# Fitting a minibinder to a bacterial HAD hydrolase-like protein

A surface that mixes acidic and basic side chains with nonpolar groups and exposed backbone poses a difficult problem: a binder must displace water without leaving polar groups unpaired. Here such a site, on a bacterial HAD hydrolase-like protein, was matched with a helical minibinder of 90 residues. All structures and binding effects were computed, not measured.

Target sequence: MSGRALLFDLDGTLADPREGIVRCFQHTLGALGLPIPPDDDLAKLIGPPLRGTLTELLGPERRHMAADALAMFRERFAEKGILENTVYPGVHEGLRRLRAAGWRLFVATSKPRVYAEKIAVHFELHQHLTAVHGAELTGERETKADLILHILETEGIARDGAWMVGDRKYDVEGARANGLPCFGVLWGYGSREELTDAGANALFERFDDLVDALLR

Starting binder: MKKSRSRKDLEEIYREFKKRLREIYEEFKEEYKKKKSRKAKVETVEKYLDKFNDLMKEFVKKNGMDVDDRVKLFRAIRIYAFKMGEMLDQ

The predicted pose of the binder on its target:
Amino acid sequence: MSGRALLFDLDGTLADPREGIVRCFQHTLGALGLPIPPDDDLAKLIGPPLRGTLTELLGPERRHMAADALAMFRERFAEKGILENTVYPGVHEGLRRLRAAGWRLFVATSKPRVYAEKIAVHFELHQHLTAVHGAELTGERETKADLILHILETEGIARDGAWMVGDRKYDVEGARANGLPCFGVLWGYGSREELTDAGANALFERFDDLVDALLR
Amino acid sequence: MKKSRSRKDLEEIYREFKKRLREIYEEFKEEYKKKKSRKAKVETVEKYLDKFNDLMKEFVKKNGMDVDDRVKLFRAIRIYAFKMGEMLDQ
Repeated sequence: MSGRALLFDLDGTLADPREGIVRCFQHTLGALGLPIPPDDDLAKLIGPPLRGTLTELLGPERRHMAADALAMFRERFAEKGILENTVYPGVHEGLRRLRAAGWRLFVATSKPRVYAEKIAVHFELHQHLTAVHGAELTGERETKADLILHILETEGIARDGAWMVGDRKYDVEGARANGLPCFGVLWGYGSREELTDAGANALFERFDDLVDALLR
Repeated sequence: MKKSRSRKDLEEIYREFKKRLREIYEEFKEEYKKKKSRKAKVETVEKYLDKFNDLMKEFVKKNGMDVDDRVKLFRAIRIYAFKMGEMLDQ
């Protein structure tokens, strides 16, 4: 299959950021003197752009704290959280197989690009990828829709040759906004219902099954 | 720890890496133009992406580069990965 491109979310799709993200929330809330929810409740916040997530977590009465919370979170993430990550089973071999079949492979993450690039390099995902794309620390391309559009333009990718892969409704919604199909993955942080309701084109329980379907 | 070298030394390492990438890319172009089938073209792209990745591993090991420096090497590879991807598409 010639001229095909795959855009992968990072968190909850290629790598599990749970340890790093949960600890950064705990650090941030603790530093602000705020109650710290259970780990599982904090893990439910993985997926959407951090700026909006922190604003929502703080609530309207504490919205004035959002800038400080973001800075505290990012400081701990840059220092420690960035490496508190785990590549999902099957990802390395699956990406190698897809590249060998002629697919161009990209990361499309709402995480700041500079952090996503370090994760990709540290965990050696970069060797399978044409590029790593993400939001900017200044706020550009934080929505998946804007990010995907940017990737299509920057990489010269025709829409009829591109597919999104992600674990959350935001991945499906962003892909649909750009006229792309989206495969949902069930090993991340979104539910089957969330992905189905958003209009995912197919759902997969294992990375190997996703790869096998793409290589048919 | 394999850090703590001057910015001048790092610039020289990066310049040499980019030179080596360009040489490998010229080899790629010569080999690629001889291929007729899409399968053979894909195999050639895959071969040379592996050569870029191997070069990066060589430089990281030889020079003890940290994650920030490794990202710079990856960004340099990305330039050629993009070009090879465009050639494969048309």

The binder met the target through helices 2 and 3. Each variant was made from, and compared with, the current lead, initially the starting binder.

## 1. R38M+V42I

R38M+V42I, in helix 2, was strongly disfavored by the calculation. Binder V42 had rested on target G102, which R38 only grazed. In the variant the binder shifted, with I42 against target R104 and M38 just reaching target S2. New contacts formed elsewhere, but binder E46, L49 and R70 lost packing. Neither substitution could be blamed individually.

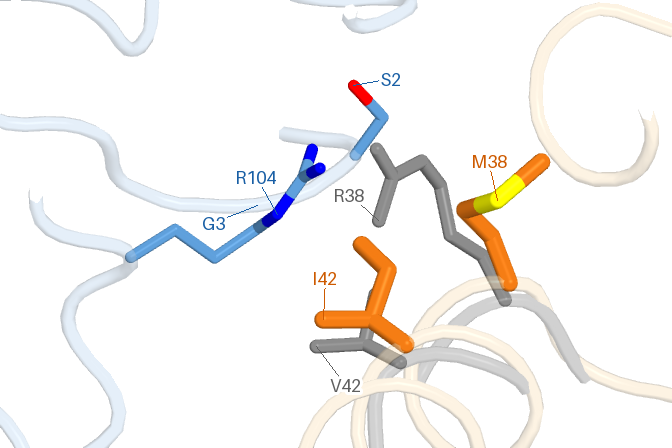
R38M+V42I near target S2, G3 and R104 (blue), with old side chains gray, new ones orange, and the old binder overlaid on the new pose. Dashes in these pictures mark polar contacts in a single prediction; a bond that most other predictions lack is treated as absent in the text.

## 2. G85Y

G85Y, in helix 3, gave much lower predicted affinity. The glycine had scarcely reached target R104, whereas the tyrosine lay against target R99 and hydrogen-bonded to target H128. The binder moved, and its E46 exchanged a salt bridge with target R99 for one with R96. The large ring probably could not fit the original arrangement.

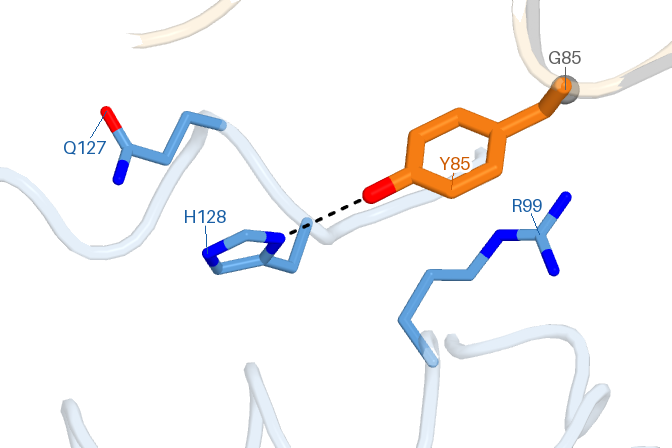
G85Y with target R99, Q127 and H128, the old binder overlaid on the new pose.

## 3. R70K

The predicted effect of R70K, in helix 3, was positive. Lysine kept both the charge and the packing against target V121, while binder A81 gained contact with target T130. The slimmer side chain may have let the helix settle more closely. This variant became the current lead.

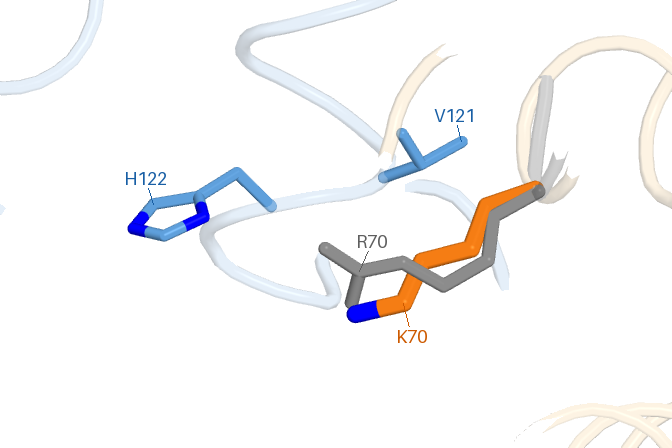
R70K beside target V121 and H122.

## 4. R38Q

R38Q, in helix 2, lowered predicted affinity. Arginine had sat near the like charge of target R4, and the neutral glutamine merely brushed target S2. Removing that repulsion might have been expected to help, so the local contacts did not explain the result, although binder A81 also lost touch with target T130.

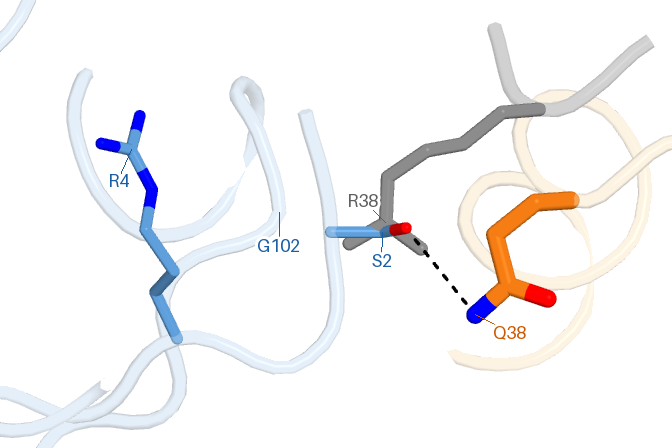
R38Q with target S2, R4 and G102.

## 5. V71Y

V71Y, in helix 3, had a large negative predicted effect. Valine had nestled among target E117, K118 and V121, but with tyrosine the binder could not be placed reliably. A space suited to a small branched side chain probably had no room for a phenol ring.

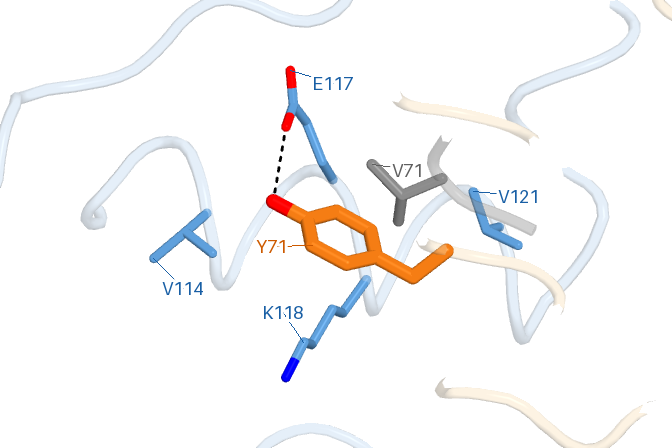
V71Y with target V114, E117, K118 and V121.

## 6. K70M+D89K

With K70M+D89K, both in helix 3, predicted affinity was far lower. Methionine preserved the contact with target V121. Binder D89, however, had formed a salt bridge with target R104, and K89 lay against target G156 instead. The binder shifted, losing packing at V42, L49 and A81. The charge reversal was a plausible cause, but it was not tested alone.

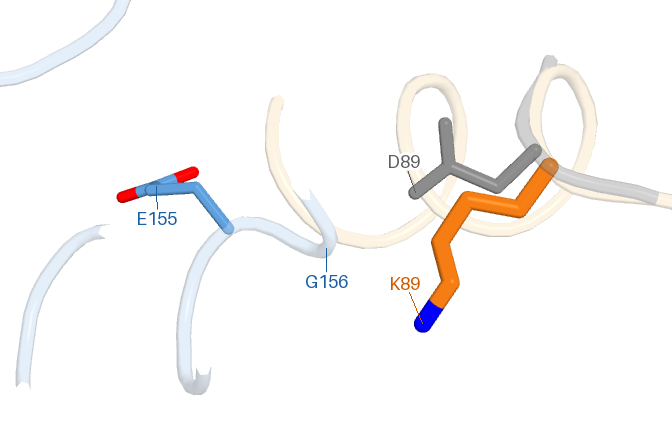
D89K with target E155 and G156, the old binder overlaid on the new pose.

## 7. N53Q

N53Q, in helix 2, was heavily disfavored by the calculation. Both amides touched target Q127, but only asparagine hydrogen-bonded to its backbone. The contact between binder A81 and target T130 also disappeared. Hydrogen bonds depend closely on distance and angle, and the extra methylene probably carried the amide out of position.

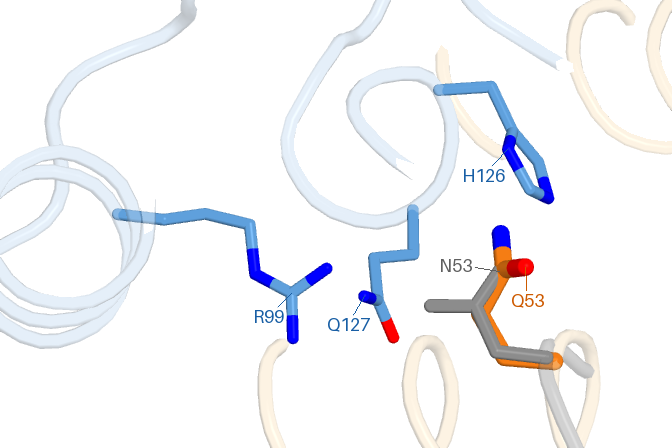
N53Q near target R99, H126 and Q127.

## 8. F74M+R75L

For F74M+R75L, in helix 3, the predicted effect was negative. Binder F74 had spanned target V121, H126, A131 and V132. Methionine kept the first two and reached target E117, but gave up the strand residues. Leucine could not replace the salt bridge from binder R75 to target E117, though it removed a like charge near target R113. Binder A81 again parted from target T130. Either substitution could have been responsible.

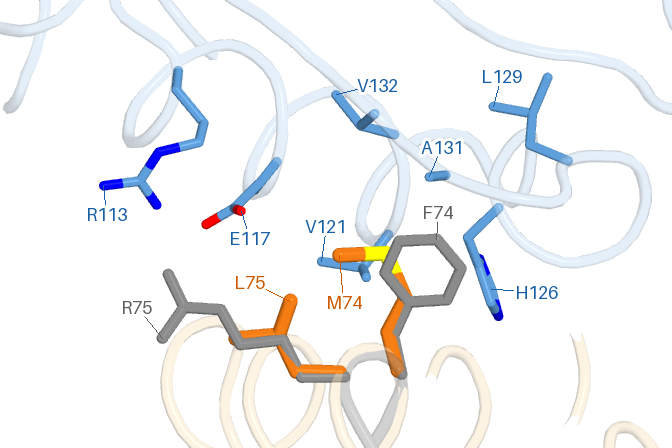
F74M+R75L with target residues including R113, E117, V121, H126, A131 and V132.

## 9. A81I

A81I, in helix 3, was disfavored by the calculation. Isoleucine rested on target T130 just as alanine had, so the contacts offered no explanation. Its greater bulk or weaker preference for helices may have mattered.

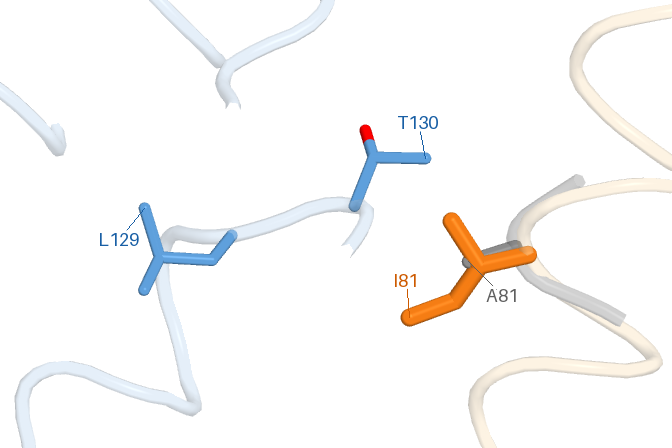
A81I beside target L129 and T130.

## 10. L49M+R78Q

L49M+R78Q gave higher predicted affinity and was carried forward with R70K in the current lead. In helix 2, L49 had leaned on target R99, while M49 only skimmed target R99, Q127 and L129. In helix 3, Q78 stayed against target A131 but lacked arginine's salt bridge to target E155. These losses did not account for the gain. A neutral amide may have been cheaper to shield from water, but the two substitutions were never separated.

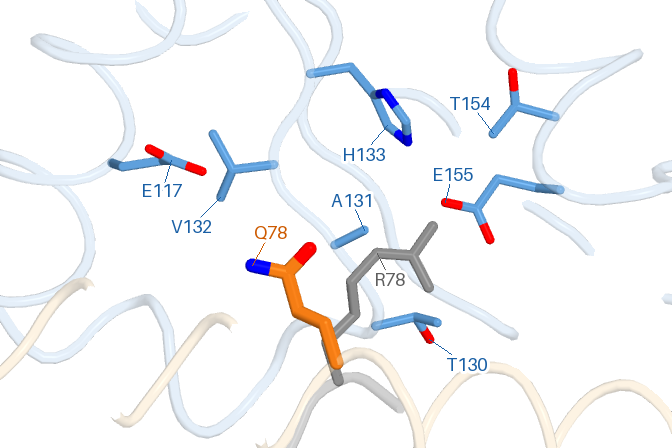
R78Q with target residues including T130, A131, V132 and E155.

## 11. E46R

The predicted effect of E46R, in helix 2, was strongly negative. Contact with target A100 survived, but the salt bridge to target R99 was lost. A new hydrogen bond from binder Q78 to the backbone of target V132 apparently could not offset replacing the acidic partner of R99 with another positive charge.

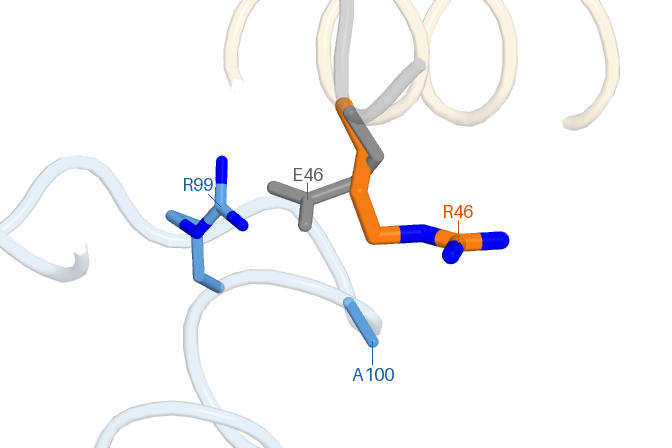
E46R beside target R99 and A100.

## 12. V42M

V42M, in helix 2, led to lower predicted affinity. Both side chains lay against target G102. Binder Q78 gained the hydrogen bond to target V132, but binder E46 lost its packing against target A100, suggesting that the longer methionine disturbed the neighboring helical turn.

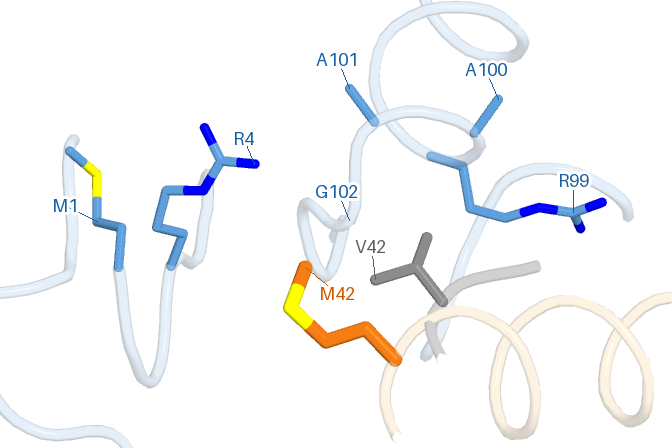
V42M with target residues including R99, A100, A101 and G102.

## 13. K8E

K8E, in helix 1, left predicted affinity essentially unchanged. Neither side chain made lasting contact with the target, which probably explained why a charge reversal was tolerated. The substitution was not kept.

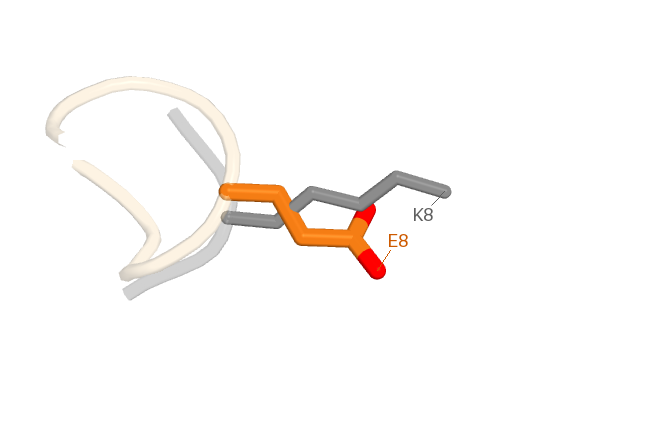
K8E, with no target residue near enough to be drawn.

## 14. E46W

E46W, in helix 2, was strongly disfavored by the calculation. Tryptophan pressed against target R99 and H128 and hydrogen-bonded to the backbone of target W103, while binder R38 and Q78 also gained contacts. Yet glutamate's packing against target A100 and salt bridge to R99 were gone. Both replacements at position 46 broke that bridge, suggesting that the negative charge mattered more than added contact.

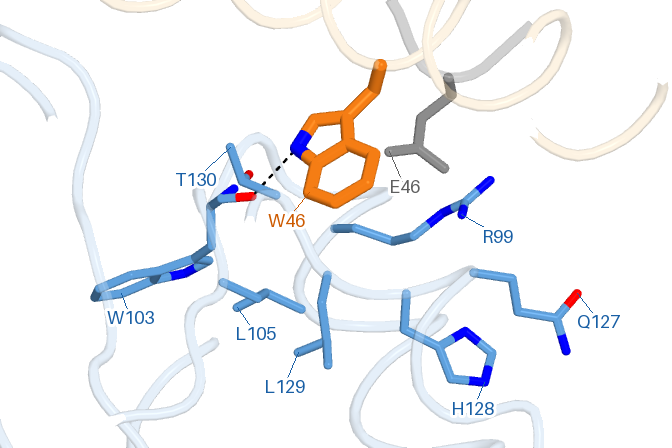
E46W with target residues including R99, W103 and H128.

## 15. F82R

F82R, in helix 3, was favored by the calculation and joined the current lead. Phenylalanine had simply rested against target E155. Arginine lay along target T154 and E155 and formed a salt bridge with the latter, plausibly replacing the one that binder R78 had once supplied. Binder R38 and Q78 also gained hydrogen bonds to the target backbone at G102 and V132, respectively.

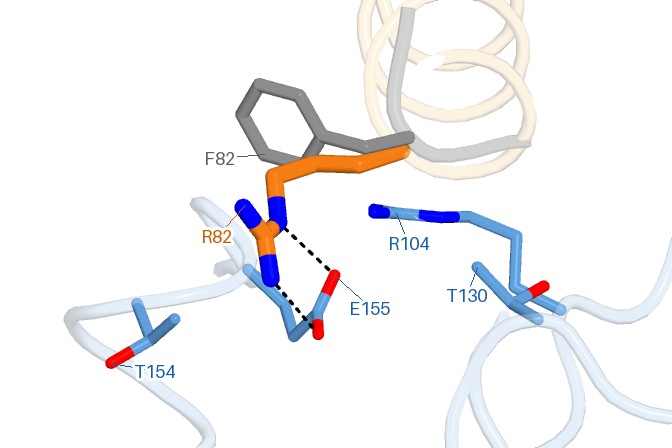
F82R with target R104, T130, T154 and E155.

## 16. K83L

The predicted effect of K83L, in helix 3, was about neutral. Although adjacent to binder R82, neither the lysine nor the leucine engaged the target consistently. The current lead was retained.

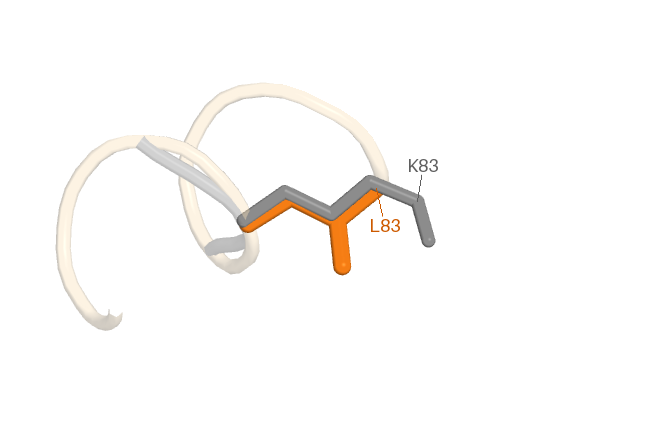
K83L, with no target residue close enough to appear.

## The resulting design

The best design combined L49M+R70K+R78Q+F82R. Its predicted affinity was much higher than that of the starting binder, and its interface was modelled with confidence.

Final binder: MKKSRSRKDLEEIYREFKKRLREIYEEFKEEYKKKKSRKAKVETVEKYMDKFNDLMKEFVKKNGMDVDDKVKLFRAIQIYARKMGEMLDQ

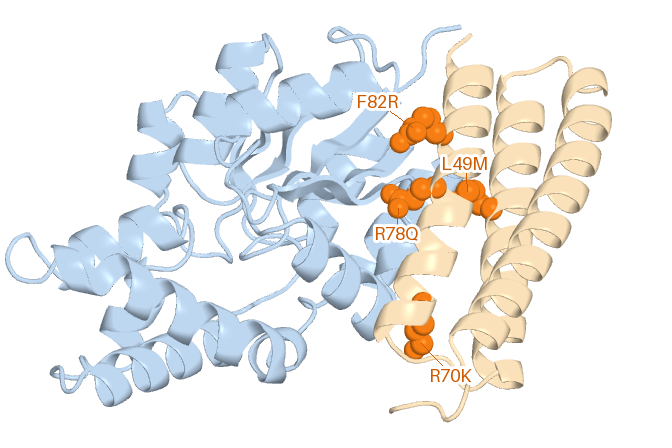
The final complex, with the target pale blue, the binder pale orange, and the side chains of L49M+R70K+R78Q+F82R as orange spheres.

## What the predictions favored

The predictions favored a closely fitted nonpolar center, with compact V71 and aromatic F74 on the binder covering the region around target V121. Lysine was preferred to arginine at binder position 70, and small side chains suited binder positions 42 and 81, facing target G102 and T130.

Complementary charges surrounded this center. Binder E46 and D50 paired with target R99, binder D68 with target K118, and binder D89 with target R104, while binder R75 and R82 met target E117 and E155. Single substitutions supported an acid at position 46 and arginine at 82, whereas the other pairs were untested or altered only in combination. Binder R38, N53 and Q78 hydrogen-bonded to the target backbone, with the shorter amide strongly preferred at 53. Binder M49 and Q78 were favored as a pair.

The changes to avoid, by prediction, were added bulk at binder positions 42, 71, 81 and 85, glutamine at 38 or 53, and loss of the acid at 46, even in exchange for new contacts.